# Editing a nanobody against the phospholipase A2 homolog Ts-K49b

The target is the basic phospholipase A2 homolog Ts-K49b from Trimeresurus stejnegeri.

Target sequence: GVIELTKMFVQEMGKNALTSYSLYGCNCGPGGRRKPMDATDSCCHVHKCCYKKLTDCDPIKDRYSYSWVNKAIVCGEDNPCLKEMCECDKAVAIRFRENLDTYDKKKKINLKLFCKKTSEQC

Starting nanobody, numbered sequentially along the chain: EVQLVESGGGLVQPGGSLTLSCAASGFDFRYFAMAWYRQAPGKKRELVAAIDLAGEPFYMDSVKGRFTISRDNAKNSVYLQMNSLRAEDTAVYYCARFFPFELGEPSWGQGTLVTVSS

Co-folded model of the target and the binder:
């Protein structure tokens, strides 16, 4: 759920990075998938696509267990949907960190009215 | 159930100050970024300021240097100190709970009216 996603994000990115990604680009924030503007925006697009695979669990409310071992996230859930959710959340947290070098402050608060819908298959 | 209750709005003269407060309940406040939005008559609701989990603020250009956002995790509360108020700051101010990246629409309070007029 949201709590585990937030904890993973804080573990990879730090406590004061969340607002930098909450409204970023065309895909980070509320709404459907759009054509990504850059690699950071693509992280959110990919994460939304990852969540589309979840059929039997709620990514907002459902809780799951994971471990923080040697500064790495380890998903160990037995429930298949929760395990997949954990892997989605792990992947996006790592992917944000890997794409810090191209993060663009000008895209931190993006008006999604100018975003194209036409190219976003998973 | 999630509740966000804004308070502290009122009528103030240009150049004046107000402090808005938001009391949050029904969720684990520590894991959410928080924000203030405002909506002037006939306009869309717009972001004013946001605050991260450990208290790092972010401000829209229209309020930088005049407004200060803060949070108190022990009291589950968010504050907006508004100084040097202008007529264009007249709006209903809403406290908001952010979801990380994109998990849904922000949760909103009922709002508190701020009127800046002579």
């Amino acid at each position: 759920g949201v709590i585990e996603l937030t904890k993973m994000f804080v573990q990879e990115m730090g406590k004061n990075a969340l607002t930098s990604y909450s409204l970023y680009g065309c895909n980070c924030g509320p709404g459907g998938r759009r054509k990504p503007m850059d690699a950071t925006d693509s992280c959110c697009h990919v994460h939304k696509c990852c969540y589309k695979k979840l059929t039997d669990c709620d990514p907002i409310k459902d809780r799951y267990s994971y471990s923080w071992v040697n500064k790495a996230i380890v998903c160990g859930e037995d429930n298949p949907c929760l395990k997949e959710m954990c892997e989605c959340d792990k992947a996006v947290a790592i992917r944000f960190r890997e794409n810090l070098d191209t993060y663009d402050k000008k895209k931190k608060i993006n008006l999604k009215l100018f975003c194209k819908k036409t190219s976003e298959q998973c | 159930e999630v509740q966000l209750v804004e308070s502290g709005g009122g009528l103030v003269q240009p150049g004046g100050s107000l402090t808005l407060s938001c009391a949050a309940s029904g969720f684990d406040f520590r894991y959410f970024a928080m924000a203030w939005y405002r909506q002037a008559p006939g306009k869309k609701r717009e972001l004013v300021a946001a605050i991260d989990l450990a208290g790092e603020p972010f401000y829209m250009d229209s309020v930088k240097g005049r407004f200060t956002i803060s949070r108190d995790n022990a009291k589950n509360s968010v504050y907006l100190q508004m100084n040097s108020l202008r007529a264009e700051d007249t709006a209903v101010y809403y406290c908001a709970r952010f979801f990380p990246f994109e998990l849904g629409e922000p949760s909103w309070g009922q709002g508190t009216l701020v009127t800046v007029s002579s």

Every structure and outcome here is a computed prediction, with no measured affinity behind it.

## L53->P + A54->L

The first mutant edits two neighbors in the binder's CDR2. L53 rests against target K15 and L18, while A54 touches target K15 and makes a backbone hydrogen bond to N16.

It ranks lower than the start, which remains the working design. The pose shifts, both positions lose target K15, and the new leucine only grazes N16. Losing that foothold may explain the drop, though either edit could be responsible.

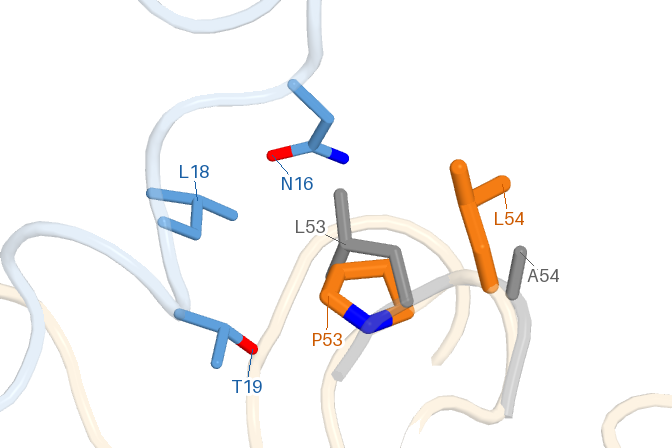
L53->P + A54->L near target N16, L18 and T19, with the old binder overlaid on the new pose, old side chains gray, new ones orange and target residues blue. Only one of the repeated predictions is pictured each time, with dashes for its possible hydrogen bonds; only those that persist from model to model count as bonds in the text.

## P100->I + L103->P

In the binder's CDR3, P100 and L103 both touch target V2 and L5, and L103 also reaches target Y51.

Computed binding goes up, and this becomes the working design. In a shifted pose, I100 nestles against target L18, Y21, S22 and F96. Its backbone hydrogen-bonds to that of target G29, and P103 does the same with target G32. Moving the proline probably reshapes the loop to suit this largely hydrophobic pocket, but the two edits' effects can't be separated.

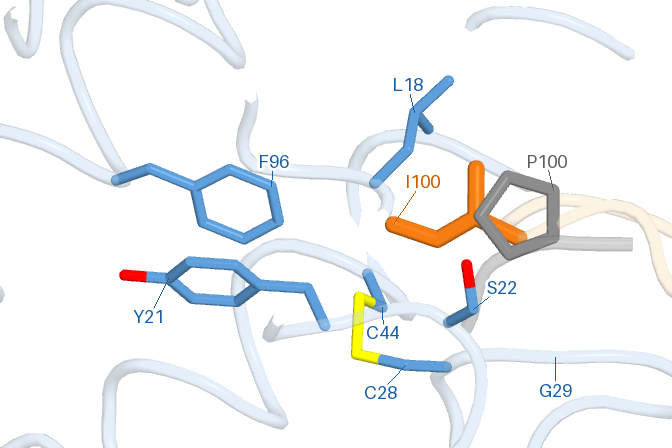
P100->I among target L18, Y21, S22, G29 and F96, with the old binder overlaid on the new pose.

## E102->T

The binder's E102, in CDR3, lies against target P30 and makes backbone hydrogen bonds with G31 and K48.

Threonine gives a poorer predicted binder. It keeps the contacts with target P30 and K48 but loses the G31 bond. It also removes a negative charge, which may matter against a basic target.

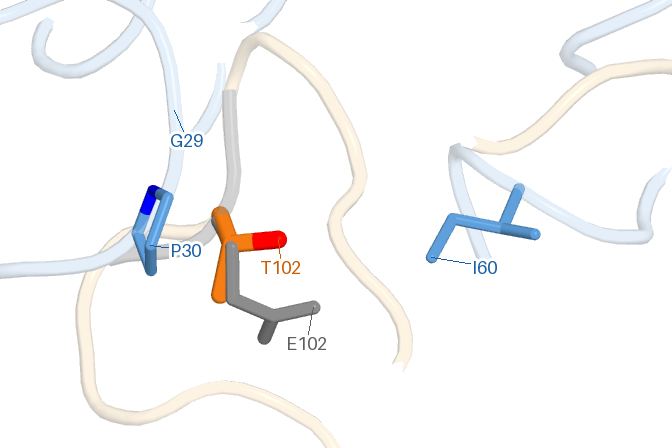
E102->T beside target G29, P30 and I60.

## F58->H

At the edge of CDR2, the binder's F58 leans on target I109.

The ranking hardly moves, so the working design keeps phenylalanine. Histidine touches target I109 and L111, suggesting that a smaller, more polar ring can do the same job.

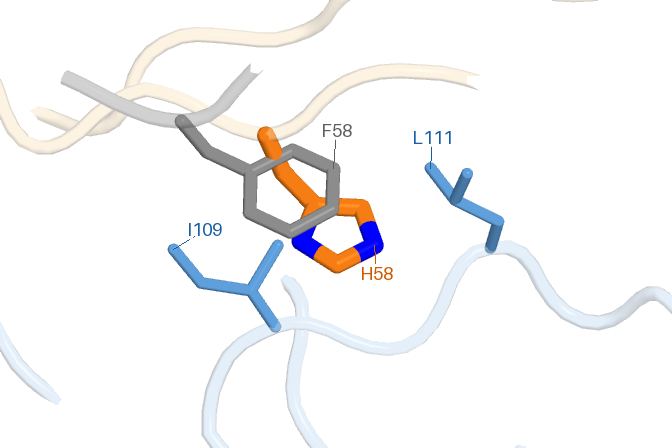
F58->H next to target I109 and L111.

## F58->V + E102->Q

This mutant replaces the ring on target I109 with valine and neutralizes the glutamate beside target P30, G31 and K48.

Computed binding goes down. V58 still reaches target I109, but Q102 loses the G31 bond, and a salt bridge from binder E56 to target K108 disappears. Weaker electrostatic attraction is a plausible cause.

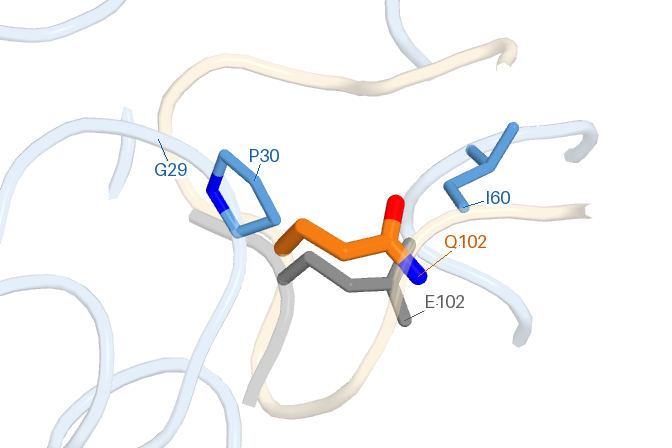
The E102->Q edit near target G29, P30 and I60.

## A33->E + F101->M

The binder's A33, in CDR1, only brushes target S22. Its F101, in CDR3, sits in a pocket lined by target L5, F9, C44, H47, Y51, V92 and F96.

The pair ranks about level with the working design and is not kept. E33 hydrogen-bonds to target S22, while M101 stays in the pocket but loses L5, F9 and Y51. A gain may offset a loss, or both may matter little.

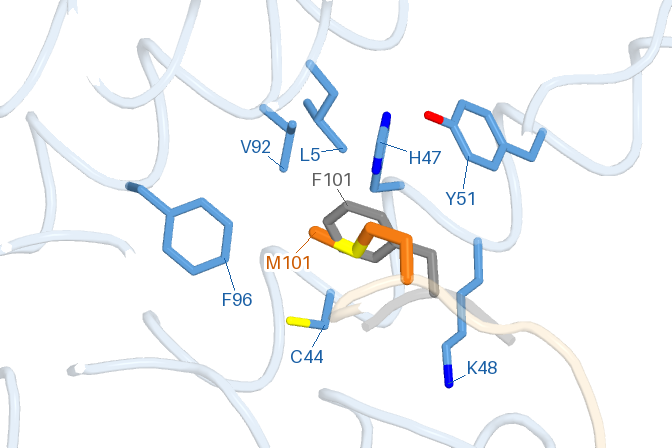
F101->M among target L5, C44, H47, Y51, V92 and F96.

## E102->Q

Here glutamine alone replaces the binder's glutamate at target P30, G31 and K48.

The mutant ranks lower. Both backbone bonds survive, but the P30 contact goes, and binder I100 and F101 lose target F96 and F9, respectively. Since glutamine is nearly the same size as glutamate, lost charge is the simplest explanation shared with threonine, although E102 shows no salt bridge.

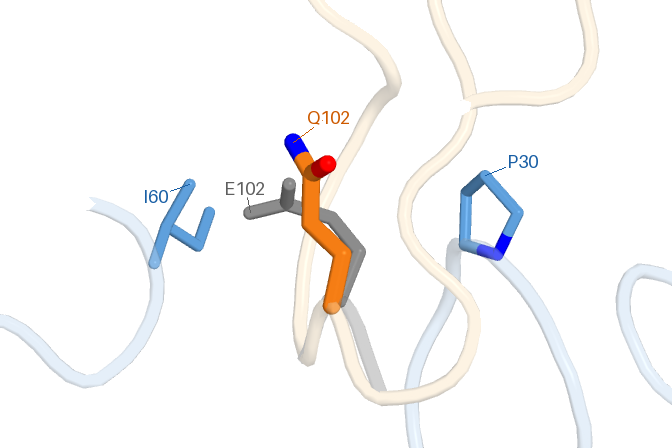
E102->Q with target P30 and I60.

## L53->F + F98->L

The binder's L53 touches target L18, and its F98, in CDR3, lies against target L23 and P30.

Predicted binding is essentially unchanged, and neither edit is carried forward. F53 spans target L18 and T19, while L98 keeps both of the old ring's partners. These sites seem to tolerate hydrophobic side chains of different sizes.

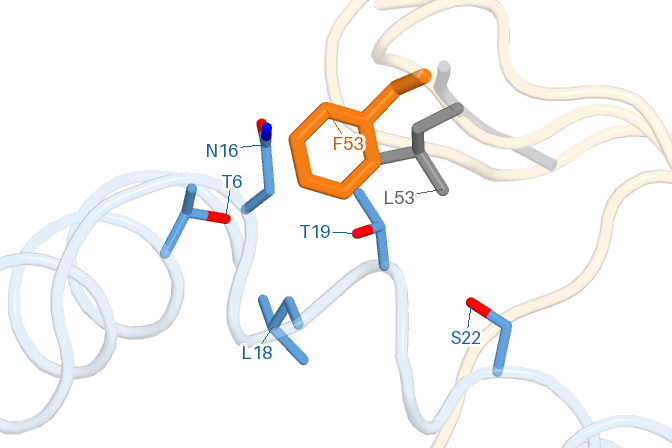
L53->F near target N16, L18, T19 and S22.

## L53->P

Proline now replaces the binder's leucine on target L18, with no accompanying edit.

The result is a tie, and leucine stays. P53 also touches target L18, so in this pose a compact nonpolar side chain appears sufficient.

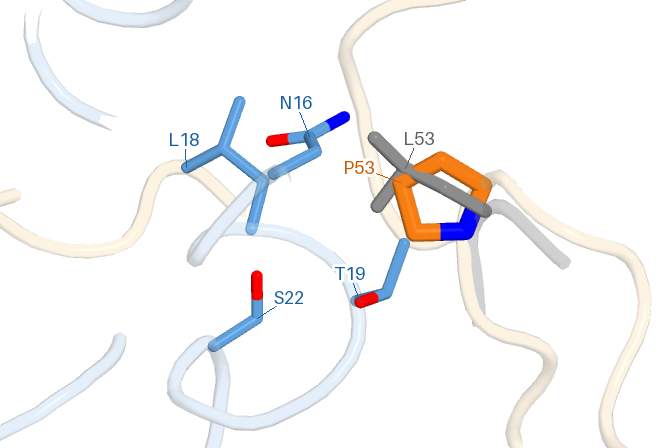
L53->P beside target N16, L18, T19 and S22.

## F99->S + I100->H

In CDR3, the binder's F99 covers target Y51 and I60, while I100 fits against target L18, Y21, S22 and F96.

Computed binding falls sharply. S99 touches only target V2. H100 keeps the backbone bond to target G29 and contacts F9 and S22, but loses L18, Y21 and F96. Polar groups are probably costly to bury on these greasy surfaces, though each edit's share is unknown.

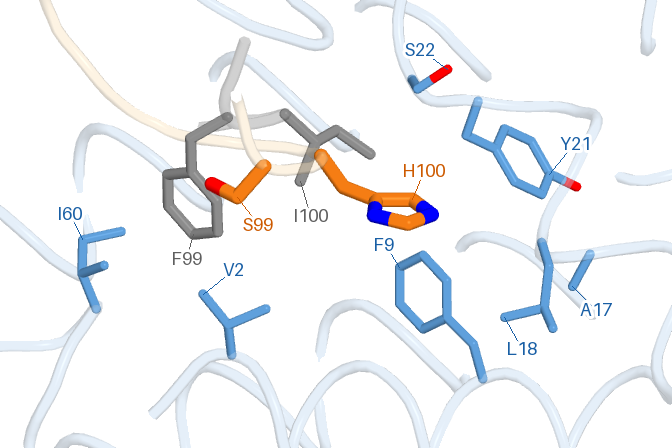
F99->S + I100->H among target V2, F9, L18, Y21, S22 and I60.

## D52->H + E102->L

Two acidic binder residues change together. D52, in CDR2, forms a salt bridge with target K108, and E102 sits by target P30, G31 and K48.

This is a far poorer predicted binder. The pose shifts, with H52 meeting target L18, T19 and S22, and L102 moving to target G1, V2, L5, Y51 and I60. The new contacts apparently cannot repay the loss of the charges, salt bridge and backbone bonds.

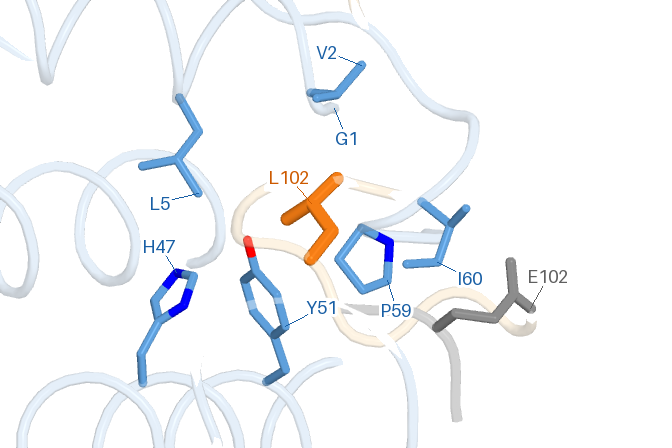
E102->L near target V2, L5, Y51 and I60, with the old binder overlaid on the new pose.

## L53->P + E102->Q

This mutant combines edits to the leucine on target L18 and the glutamate on target P30.

It ranks below the working design. P53 moves to target T19, while Q102 retains P30 and both backbone bonds. The single mutants point to glutamine as the cause, and its intact contacts again suggest that charge matters.

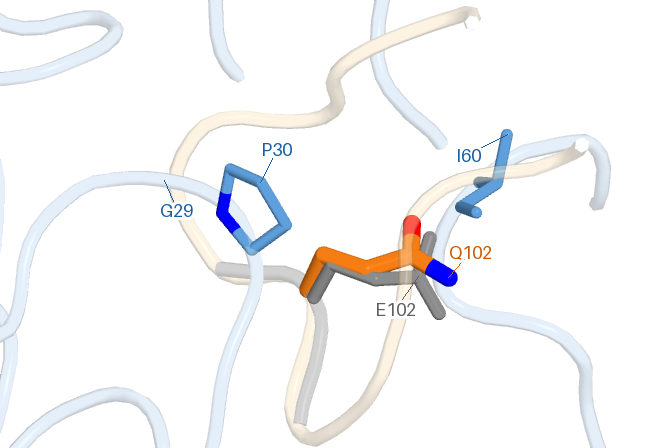
The E102->Q edit beside target G29, P30 and I60.

## F32->W + F58->W

Two binder rings grow larger: F32 in CDR1, which touches target V2 and I60, and F58, on target I109.

Predicted binding drops. Both tryptophans keep those partners, and W58 adds target L111. Elsewhere, binder Y31 loses target V2, binder M60 loses target L111, and binder E56 loses its salt bridge. The extra bulk may be displacing neighbors.

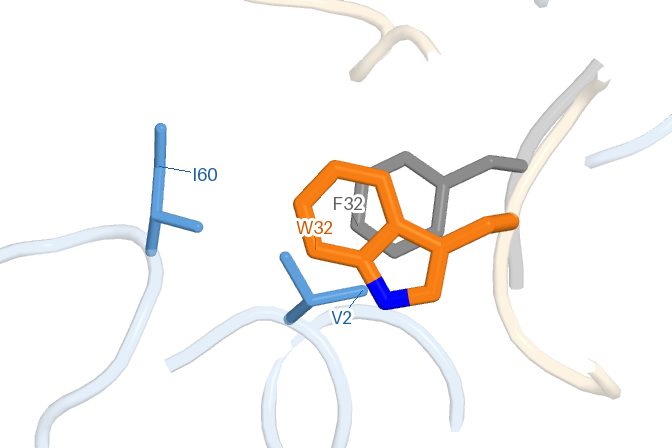
F32->W against target V2 and I60.

## F58->D + E102->Q

Here the ring on target I109 becomes an acid, while the glutamate by target P30 loses its charge.

The mutant is a poorer predicted binder. D58 keeps target I109 and forms a salt bridge with K108, but binder E56 loses its own bridge to that lysine, and Q102 loses the bond to target G31. The new bridge seems merely to replace an existing one.

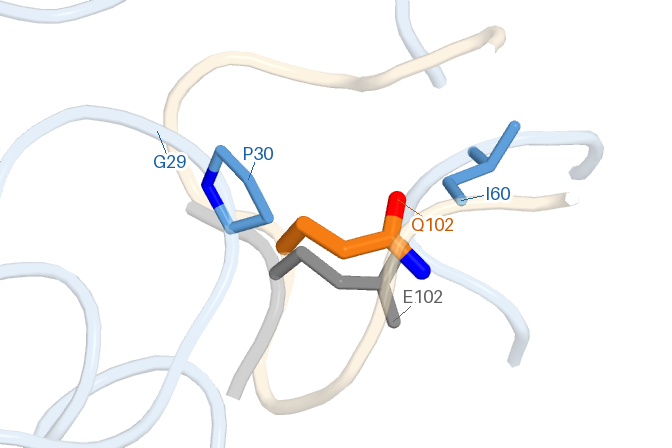
E102->Q alongside target G29, P30 and I60.

## Y31->W + E105->I

The binder's Y31, in CDR1, lies along target V2, I3 and T6. Its E105, in CDR3, only skims target P30.

The pair ranks far lower. W31 loses target I3, I105 stays peripheral, and binder F101 loses target F9. These modest changes don't explain so large a fall, though removing another negative charge could contribute.

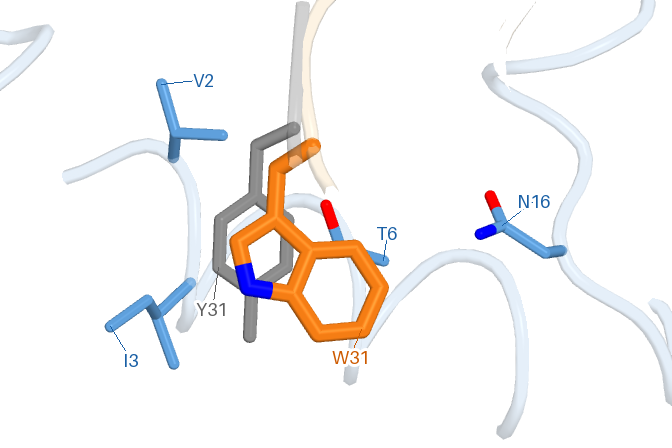
Y31->W near target V2, I3 and T6.

## A54->L + F58->H

In the working design's CDR2, A54 scarcely reaches target T19, and F58 rests on target I109.

Computed binding rises, and both edits enter the working design. L54 lies across target K15, L18 and T19, while H58 keeps I109. Histidine alone made little difference, so the leucine's added packing is the likelier source. A54->L also appeared in the lower-ranking first mutant, but beside a proline and before the CDR3 edits, so its value probably depends on context.

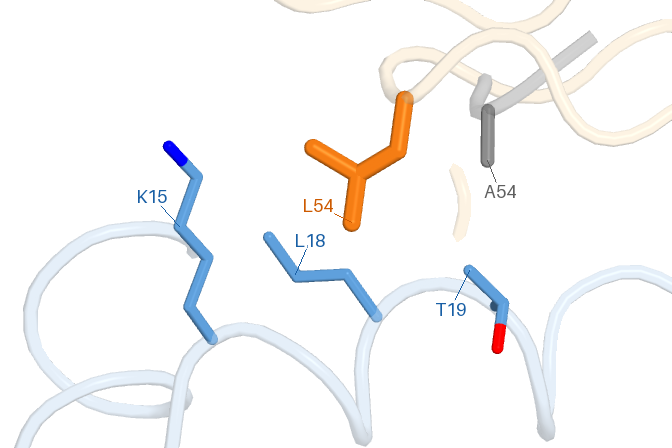
A54->L with target K15, L18 and T19.

## H58->L + P103->L

The binder's H58 touches target I109, and its P103 now sits against target Y51 and I60.

With leucine at both positions, the design ranks lower. L58 adds target L23, but L103 trades Y51 and I60 for K48. Proline's rigidity may help seat CDR3, although this pair doesn't isolate it.

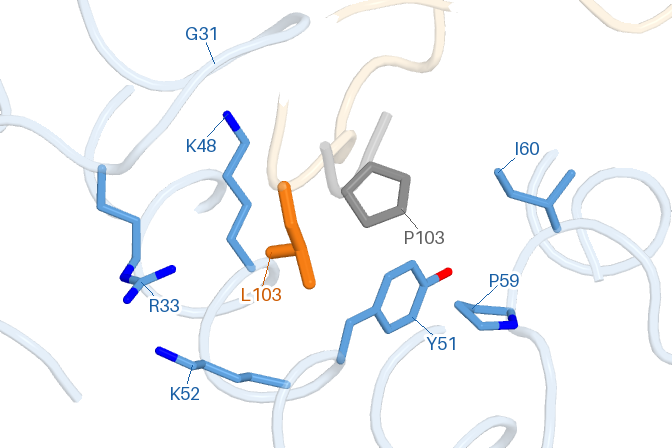
P103->L near target K48, Y51 and I60.

## I100->M

In the working design, I100 now touches target L18 and S22 and lacks its earlier backbone bond to G29.

Methionine makes a better predicted binder and is kept. It holds the same side-chain contacts and restores the bond to target G29. An unbranched, flexible side chain may let the backbone settle closer while still providing hydrophobic packing.

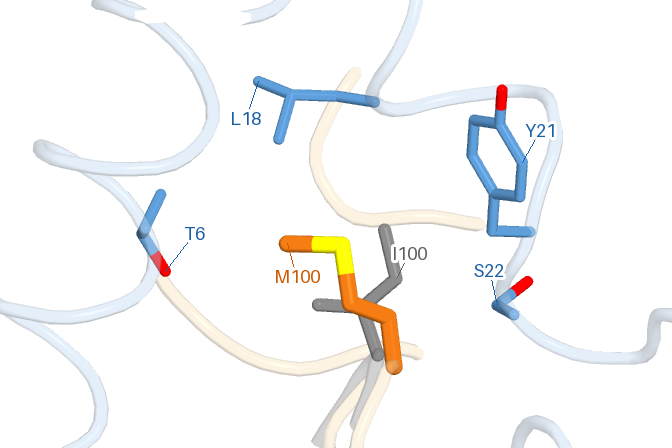
I100->M among target T6, L18, Y21 and S22.

## What this target wants from a binder

The best design carries A54->L + F58->H + P100->M + L103->P. It ranks far higher than the start, and its interface is predicted with confidence.

Final sequence: EVQLVESGGGLVQPGGSLTLSCAASGFDFRYFAMAWYRQAPGKKRELVAAIDLLGEPHYMDSVKGRFTISRDNAKNSVYLQMNSLRAEDTAVYYCARFFMFEPGEPSWGQGTLVTVSS

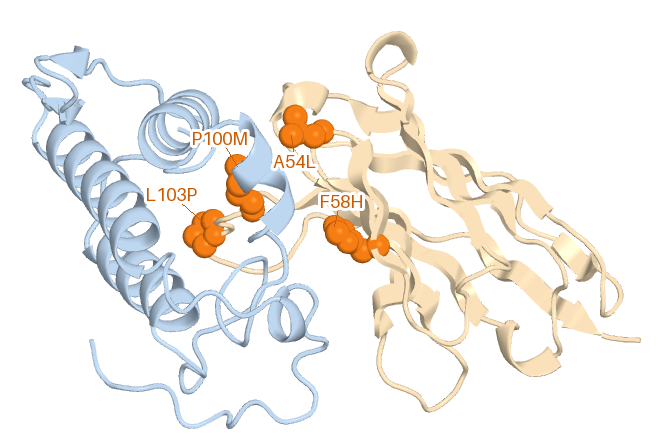
The final complex, with the target pale blue, the binder pale orange and side chains that differ from the start as orange spheres.

The predictions favor a largely hydrophobic CDR3. Binder F98 covers target S22, L23 and P30, F99 covers target V2, L5 and I60, and F101 reaches target L5, F9 and F96. Methionine is the best residue tried at binder position 100, accompanied by proline at 103 against target Y51 and I60. Backbone hydrogen bonds tie binder M100 and G104 to target G29 and G31.

Around that core, binder Y31 and F32 cover the target's first helix. In CDR2, the predictions favor leucine at 54 against target K15, L18 and T19. Binder position 53 accepts several nonpolar shapes, and 58 takes phenylalanine or histidine.

They also favor keeping the binder's acidic residues. The evidence is clearest for E102, where every mutant with a replacement ranks lower. It is less direct for D52 and E105, which change only in pairs, and for E56, which bridges to target K108 but is never edited. The changes to avoid, as modelled, are stripping those charges, making binder positions 99 and 100 polar together, and enlarging the outer aromatic residues to tryptophan, though that too is seen only in paired edits.